# Substitutions in an antibody Fv modelled against a DUF4258 protein

The target was a bacterial DUF4258 domain-containing protein, and the sequence used may represent one domain of it.

Target sequence: MGPGDGMKVEFTNNALARMLDRGIRESEIQAALDAPDYLGPSFEKRWLARKQVDTRTLEVIFWRHRAHTQVITAYWQEPSA

The binder was an antibody Fv, made of the variable domains of a heavy chain (HC) and a light chain (LC).

Starting design: VH: QVQLVQSGAEVKKPGSSVKVSCKASGGSISKALNSWVRQAPGQGLEWMGWIFPLLEMTNYAQKFQGRVIITADESSNTAYMELNSLKSEDTAVYYCAKDPEVDPDDPGFEFLLILAIWGQGTMVTVSS VL: DIVLTQTPLSLPVSLGDQASISCRSSQSLLNSNGNNLLHWYLQKPGQSPKLLIYKASNRASGVPDRFSGSGSGTDFTLKISRVEAEDLGVYFCSQGVREMKATFGAGTKLELK

Modelled complex:
């Protein structure tokens, strides 16, 4: 893979299960990783990307491996008080 | 103290490309947003994009999407901005600017696009 | 896109005056963590911009306490309690709240009468 090929996104079995359970589309995960509204570290050297999607906020927990991203889990953020 | 030193001025013809370098010292480029901002003569500041080298993530302003490529070489601690298909209106001073470093073990850290440290600027003149 | 409107565009002052510069945003700059992602910079003649204030009200290192920032959401103000000669130049506000993309206001030139 040369420069400019873009980052590949892979999903763990847990991430796929959570996406199914929670009604999260792969396109919504991709949008959060490509153009997040928030990016920051998470526990155990993972990373958190957050994106507003319509009336909800998607949170994506991921690893970074060389030229690809592995999505570990995702969920809709609970509404704030 | 973090310092950013940019490559020298360039004169380019329309349709060509320019690649400006930004070498950091006193701090690493890897764990921070490294932004590029330009300023046409007598005009304001225009953000072009950033790279976060640790995650190999980039983000570009819509206006420059497809023409700008921001890269980083962590081994030389240097960020680069390449602007393609140059036009006369691309004549400007190009700045690199760096955000504070993230601590990857601090889940409370937040990227804020605080352009805390700026390079000296690189004049790029596009003329026929 | 978020538009930042600075007023005034030019602010003539005498040394020792108080100066006040406004930055108004087309959308709220409060992010999901409750931080106002509005920052202020000074560009002195012939120099690169320098950070003055981040997150609306926090002075950057080395910035004199005569500079203060205030505001939240869409309306922000930078104040200089007593203008000194080294304060002359162009002041820009910036934001970075949506999609982690930045935009700048058009600038306010602080100049001697």
């Amino acid at each position: 893979m040369g420069p400019g090929d873009g980052m590949k996104v892979e999903f763990t079995n847990n991430a796929l299960a959570r996406m199914l359970d929670r009604g999260i589309r792969e396109s919504e995960i991709q949008a959060a990783l490509d153009a997040p509204d928030y990016l920051g570290p998470s526990f155990e050297k993972r990373w958190l990307a957050r994106k507003q999607v319509d009336t909800r906020t998607l949170e994506v927990i991921f690893w970074r491996h060389r030229a690809h991203t592995q999505v570990i889990t995702a969920y809709w953020q609970e509404p704030s008080a | 103290q973090v310092q950013l030193v940019q490559s020298g001025a360039e004169v380019k013809k329309p349709g060509s490309s320019v690649k400006v370098s930004c070498k950091a010292s006193g701090g690493s480029i890897s764990k921070a947003l490294n932004s590029w901002v330009r300023q046409a003569p007598g005009q304001g500041l225009e953000w072009m994009g950033w790279i976060f080298p640790l995650l190999e993530m980039t983000n570009y302003a819509q206006k420059f999407q497809g023409r700008v490529i921001i890269t980083a070489d962590e081994s030389s601690n240097t960020a680069y901005m390449e602007l393609n298909s140059l036009k006369s209106e691309d004549t400007a001073v190009y700045y690199c600017a760096k955000d504070p470093e993230v601590d990857p073990d601090d889940p409370g850290f937040e990227f804020l696009l605080i352009l805390a440290i700026w390079g000296q600027g690189t004049m790029v003149t596009v003329s026929s | 896109d978020i538009v930042l409107t600075q007023t005034p565009l030019s602010l003539p002052v005498s040394l020792g005056d108080q100066a006040s510069i406004s930055c108004r945003s087309s959308q709220s700059l409060l992010n999901s963590n409750g931080n106002n992602l509005l920052h202020w910079y000074l560009q002195k003649p012939g120099q690169s911009p320098k950070l003055l204030i981040y997150k609306a009200s926090n002075r950057a290192s080395g910035v004199p306490d005569r500079f203060s920032g205030s505001g939240s959401g869409t309306d922000f103000t930078l104040k200089i309690s007593r203008v000194e000669a080294e304060d002359l130049g162009v002041y820009f506000c910036s934001q970075g709240v949506r999609e982690m993309k930045a935009t700048f206001g058009a600038g306010t030139k602080l100049e001697l009468k």

Numbering is sequential along each chain, and binder residues carry an HC or LC prefix. The site centred on the target strand from D37 to F43, together with W47, R50, K51 and R64 in other strands and loop residues such as P36, K45 and R66. Structures and outcomes alike were computed rather than measured, so every statement about binding is a prediction drawn from a model of the interface. Each round altered the best design so far, called the reference, and was compared with it.

## CDR-L3 and CDR-H3 along the central strand

Round 1 combined LC E99D and LC M100L in CDR-L3, and predicted affinity decreased sharply. In the reference, LC E99 formed a salt bridge with target K51 and a backbone hydrogen bond to target D37, while LC M100 lay against target P36 through L39. The variant could not be placed reliably. Aspartate keeps the charge with less reach, and leucine is branched and less flexible than methionine, so either substitution could have spoiled the fit.

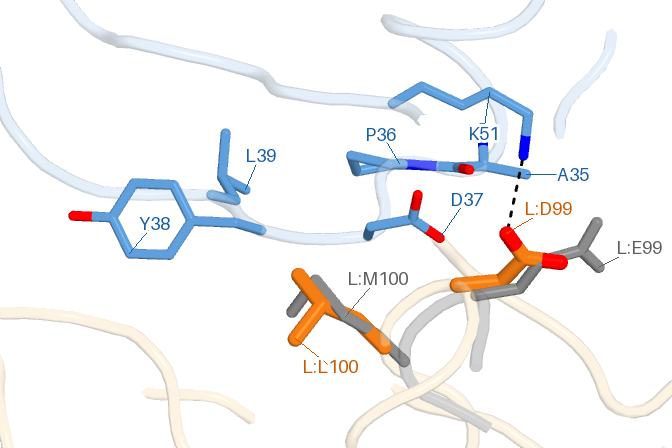
LC E99D and LC M100L are shown near target A35 to L39 and K51, with old side chains gray, new ones orange and target residues blue. The close-ups each come from a single predicted structure, whose polar contacts are dashed; the text counts only contacts that most of the models share.

In round 2, HC D106E in CDR-H3 greatly underperformed in silico. The aspartate had only grazed target P41, and the glutamate variant had no dependable binding geometry. So marginal a contact did not explain the size of the loss.

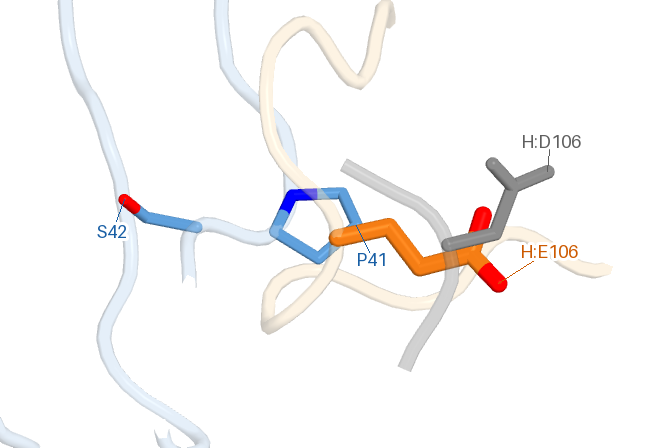
HC D106E is shown beside target P41 and S42, with the variant laid onto the reference pose.

With LC E99K in round 3, predicted binding was greatly reduced. No trustworthy complex emerged, but the substitution would have put a positive charge where glutamate had paired with target K51, plausibly turning attraction into repulsion.

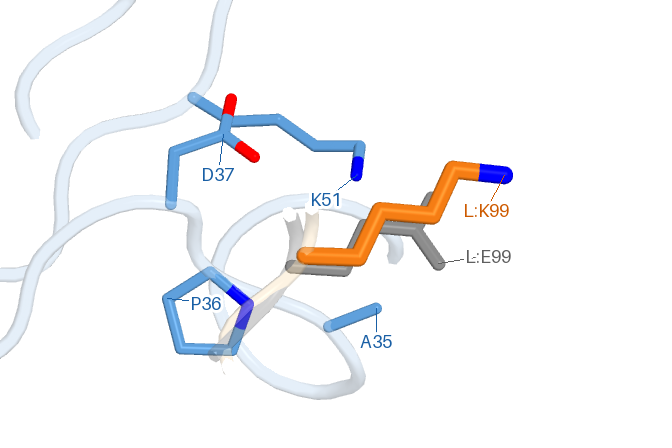
LC E99K is superimposed on the reference pose near target A35, P36, D37 and K51.

Round 4 introduced HC F111L in CDR-H3, and predicted affinity increased. Like the phenylalanine, the leucine rested against target L39, but it also formed a main-chain to main-chain hydrogen bond with that residue. Elsewhere, HC E56 gained a backbone hydrogen bond to target R64, and HC F109 lost one to target Y38. The smaller side chain may have let the backbones approach each other while preserving the hydrophobic contact. This variant replaced the starting design as the reference.

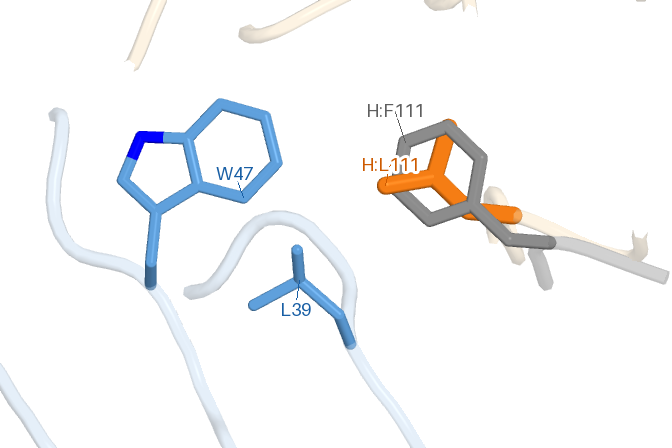
HC F111L is shown with target L39 and W47.

LC E99G, in round 5, was predicted to destabilize the complex severely. The glutamate had contacted target A35 in addition to its bonds with target D37 and K51, whereas the glycine variant had no well-defined placement. Glycine cannot form a salt bridge and makes a loop more flexible, and both effects may have contributed.

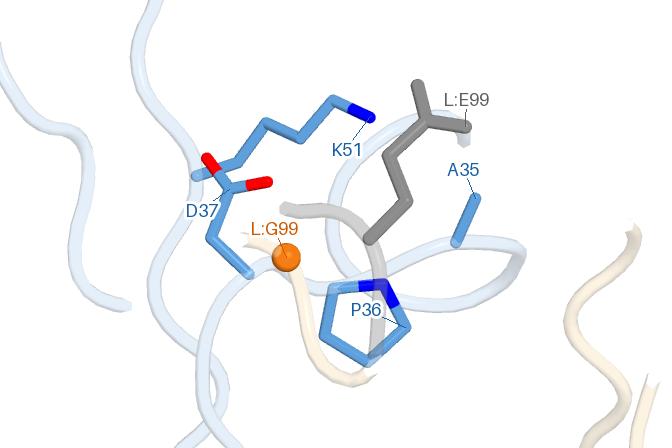
LC E99G is shown with target A35, P36, D37 and K51.

Round 6 paired HC L111Y with LC E99S and gave a variant expected to be a much weaker binder. Its position on the target was uncertain. Tyrosine returned an aromatic ring to the place where leucine had fitted against target L39, and serine lacked the length and charge of the glutamate that paired with target K51. The effects were not separated, although the earlier rounds suggested that losing LC E99 could have sufficed.

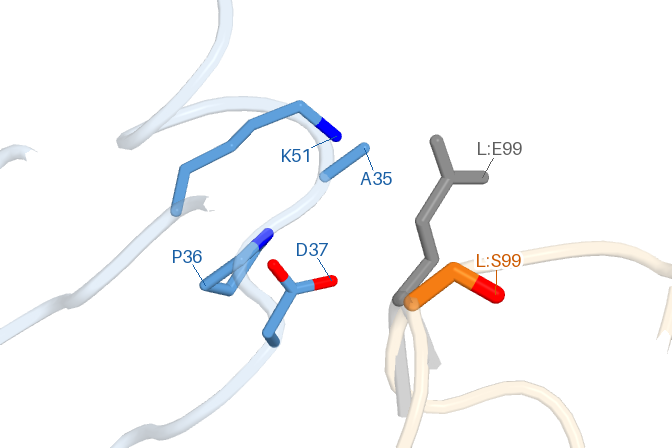
LC E99S is shown near target A35, P36, D37 and K51, with the variant overlaid on the reference pose.

## CDR-H2 and the margins of the interface

In round 7, HC F52Y, HC L55S and HC P104Q together caused a large decrease in predicted affinity. In CDR-H2, HC F52 had covered target L39 and W47, and HC L55 had leaned on target W47 and R64, with a backbone hydrogen bond to the latter. HC P104 in CDR-H3 had only brushed target P41, S42 and W47. The new contacts could not be assigned with confidence. Added polarity over a hydrophobic patch was a plausible cause, as was the loss of a loop-stiffening proline.

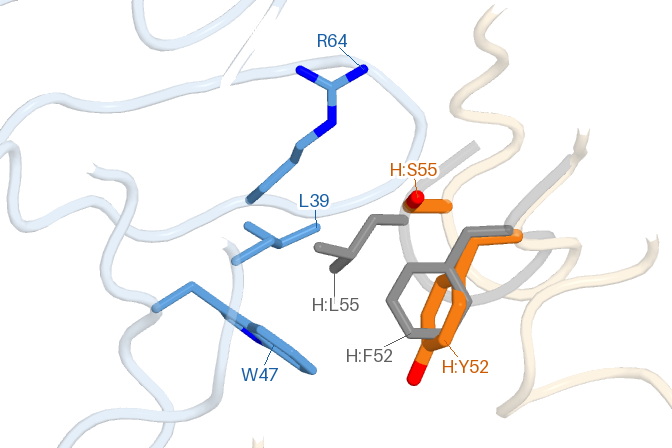
HC F52Y and HC L55S are laid onto the reference pose beside target L39, W47 and R64.

Round 8 brought together HC K31L, HC L113H and LC V97L, and the variant outperformed the reference in silico. Neither HC position, in CDR-H1 and CDR-H3 respectively, made a lasting target contact before or after, and the LC position in CDR-L3 stayed at the fringe of target D37. Elsewhere, HC M57 gained packing against target P36 and LC N33 against target Y38, while HC E56 lost its backbone hydrogen bond to target R64. The benefit may have come indirectly, through loop positioning, and could not be credited to any one substitution. All three were carried forward.

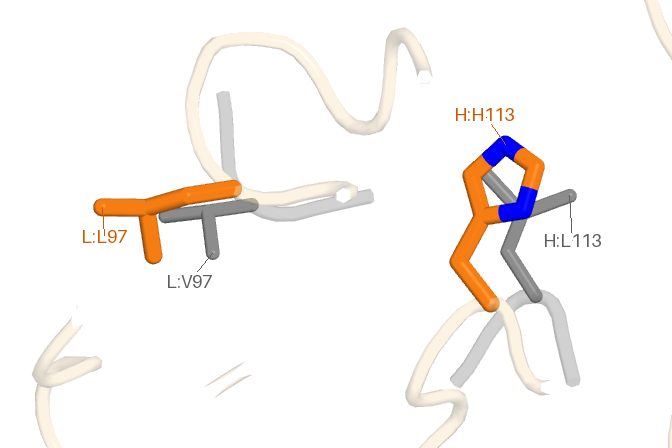
LC V97L and HC L113H are shown, with no target residue close enough to be drawn.

Predicted binding was reduced by HC E56G with HC P107Y in round 9. Glycine gave up the contact between HC E56 in CDR-H2 and target R66. In CDR-H3, tyrosine kept the proline's contacts with target S42 and F43 and extended to target P41, while LC N33 no longer packed against target Y38. The tyrosine's wider footprint apparently did not offset the lost contacts or the greater freedom of both loops.

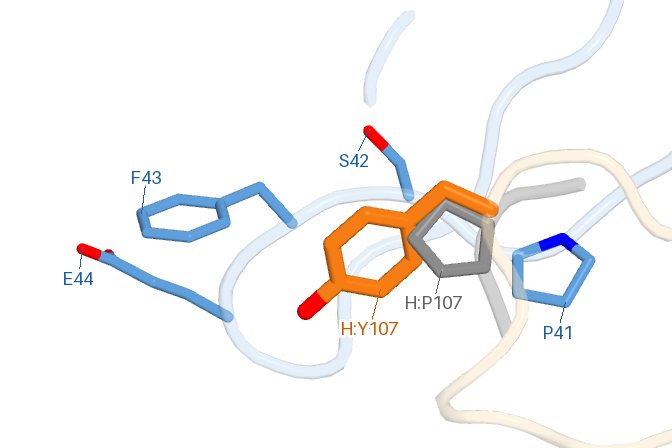
HC P107Y is shown against target P41, S42, F43 and E44.

The round 10 variant, carrying HC D103N and LC S32V, underperformed in silico. The CDR-H3 residue lost its charge but remained in glancing contact with target P41. In CDR-L1, valine still lay against target R50 but lost the serine's hydrogen bond to it, and LC N33 lost both its hydrogen bond and its packing with target Y38. Weaker CDR-L1 contacts offered a likely explanation, although a contribution from HC D103N was not excluded.

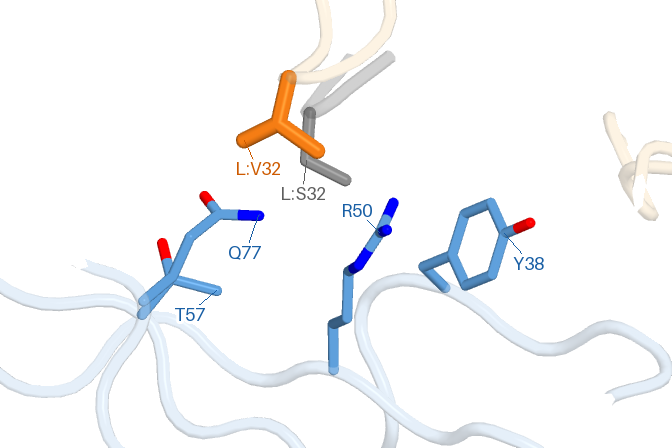
LC S32V is shown among target Y38, R50, T57 and Q77.

## Around target L39, W47 and K51

Round 11 tested HC L111K alone, and predicted affinity decreased steeply. The leucine had provided packing and a main-chain hydrogen bond at target L39, whereas the lysine variant found no convincing docked arrangement. Burying a charge beside a hydrophobic side chain is costly, which probably explained why lysine fared so much worse than leucine.

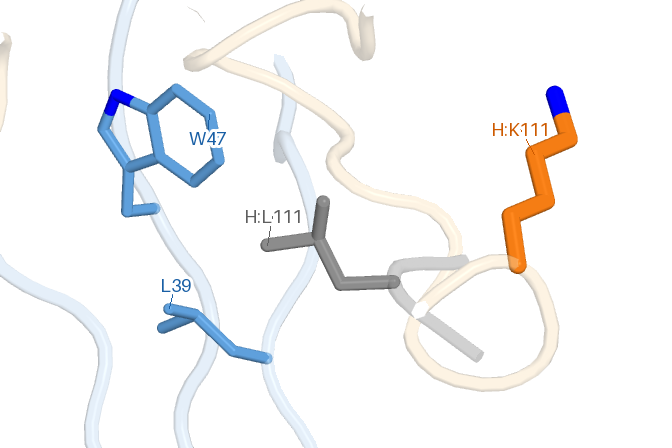
HC L111K is shown near target L39 and W47 after superposition on the reference pose.

LC E99G recurred in round 12, now on the updated reference, and predicted binding was again greatly reduced. This time the contacts could be read: glycine retained the backbone hydrogen bond to target D37 but lost the packing against target A35 and the salt bridge with target K51. This suggested that the backbone bond was insufficient and that much of the position's value lay in its side chain.

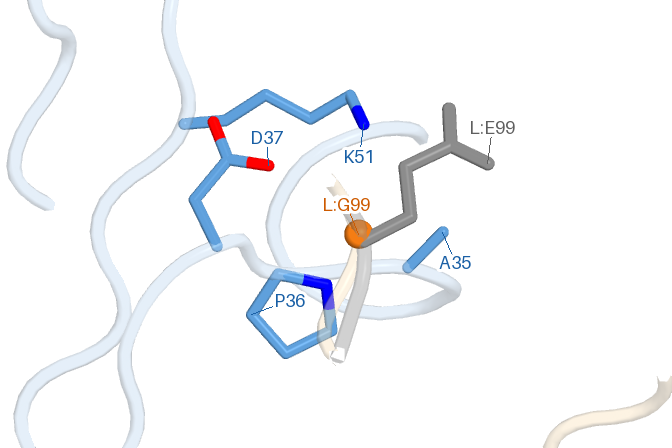
LC E99G is shown in the round 12 variant beside target A35, P36, D37 and K51.

In round 13, HC L54I in CDR-H2 yielded a design expected to be a weaker binder. Both isomers contacted target W47, but LC N33 lost its packing against target Y38. Isoleucine branches closer to the backbone and may have sat less comfortably on the indole ring, although the local contacts did not reveal a cause.

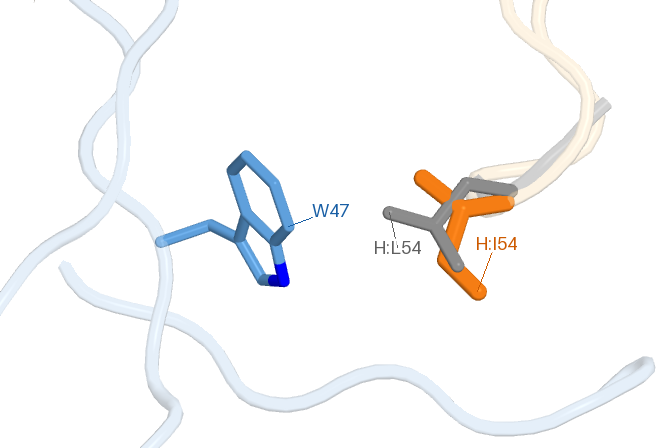
HC L54I is shown next to target W47.

HC G108P, in round 14, was predicted to destabilize the complex substantially. This CDR-H3 glycine had made no persistent contact with the target, and the proline variant could not be positioned with confidence. Glycine permits backbone angles that proline forbids, so the substitution may have distorted the loop that presented HC P107 and HC F109 to the central strand.

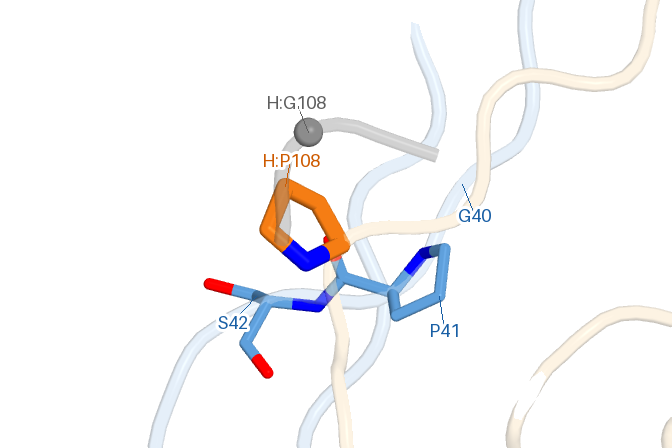
HC G108P is overlaid on the reference pose near target G40, P41 and S42.

## The flanks at target Y38 and R66

Round 15 placed LC N31D in CDR-L1, and predicted affinity decreased. The asparagine had lightly touched target Y38, whereas the aspartate held no stable contact. Also lost were the main-chain bond between HC L111 and target L39, the packing of LC S32 against target R50, and the hydrogen bond from LC N33 to target Y38. A new negative charge in the vicinity of target D37 may have shifted the fit across both chains.

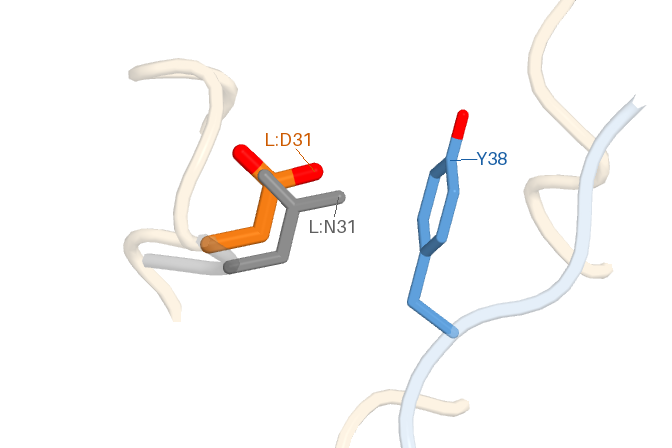
LC N31D is shown with target Y38.

Round 16 combined HC E56I with LC S32W, and predicted binding was improved. Isoleucine kept the contact with target R66 and also reached target M7. The serine had engaged only target R50, whereas tryptophan spread across target D37, Y38, R50 and T57, with a hydrogen bond to T57 in place of the one to R50. HC D105 regained a salt bridge with target K45 seen in the starting design, while LC N33 lost its packing against target Y38 and its hydrogen bond to target R50. Broader packing on both flanks probably outweighed these losses, although neither substitution was tested alone. Both entered the reference.

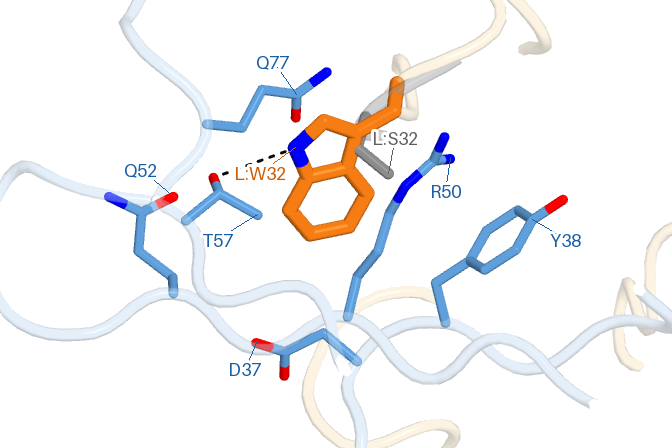
LC S32W is shown among target D37, Y38, R50, Q52, T57 and Q77.

In round 17, the combination of HC I56E, HC L111K and LC E99G underperformed in silico by a wide margin. The replaced residues had engaged target M7 and R66, target L39, and target D37 and K51, respectively, and no reliable complex was obtained without them. HC L111K and LC E99G had each been highly unfavorable alone, so the result said little about the return to glutamate at HC position 56.

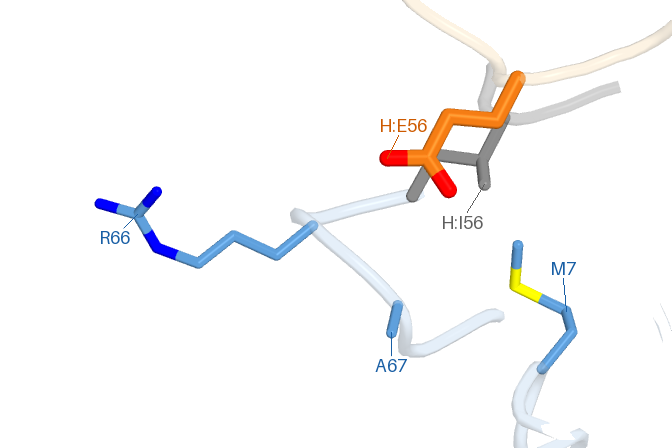
HC I56E is shown with target M7, R66 and A67.

## The interface as a whole

The best design overall came from round 16. It carried HC K31L, E56I, F111L and L113H, together with LC S32W and V97L. Its interface was modelled with confidence, and it was expected to be a much stronger binder than the starting design.

Final design: VH: QVQLVQSGAEVKKPGSSVKVSCKASGGSISLALNSWVRQAPGQGLEWMGWIFPLLIMTNYAQKFQGRVIITADESSNTAYMELNSLKSEDTAVYYCAKDPEVDPDDPGFELLHILAIWGQGTMVTVSS VL: DIVLTQTPLSLPVSLGDQASISCRSSQSLLNWNGNNLLHWYLQKPGQSPKLLIYKASNRASGVPDRFSGSGSGTDFTLKISRVEAEDLGVYFCSQGLREMKATFGAGTKLELK

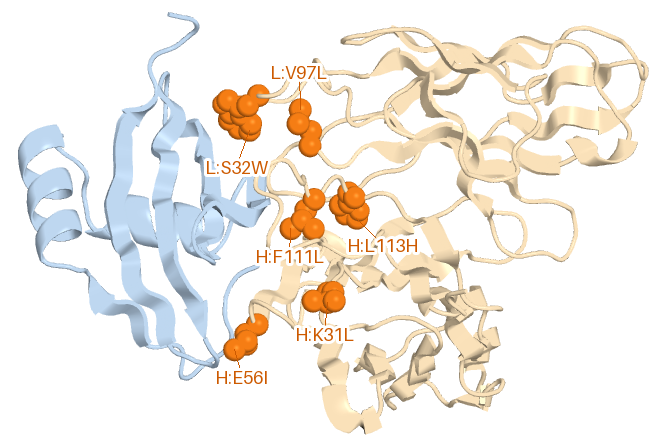
The whole final complex is shown with the target pale blue, the binder pale orange and the side chains that differ from the start as orange spheres.

The predictions favored a hydrophobic core over target L39, P41 and W47, supplied by HC F52, L54, L55, M57, V102, F109 and L111, with LC M100 alongside. At HC position 111 they preferred leucine, which combined nonpolar packing with a main-chain hydrogen bond, and at HC position 54 they preferred leucine to isoleucine. Beside this core, they favored a long acidic side chain at LC position 99 to reach target K51, and the best model also paired HC D105 with target K45. On the flanks, they favored the combination of a large aromatic residue at LC position 32 and an aliphatic one at HC position 56.

The predictions argued against removing or reversing the charge of LC E99, adding charge at HC position 111 or LC position 31, and, less certainly, making the CDR-H2 core more polar. They also favored keeping HC D106 and HC G108, which scarcely met the target but may have maintained the shape of CDR-H3 along the central strand.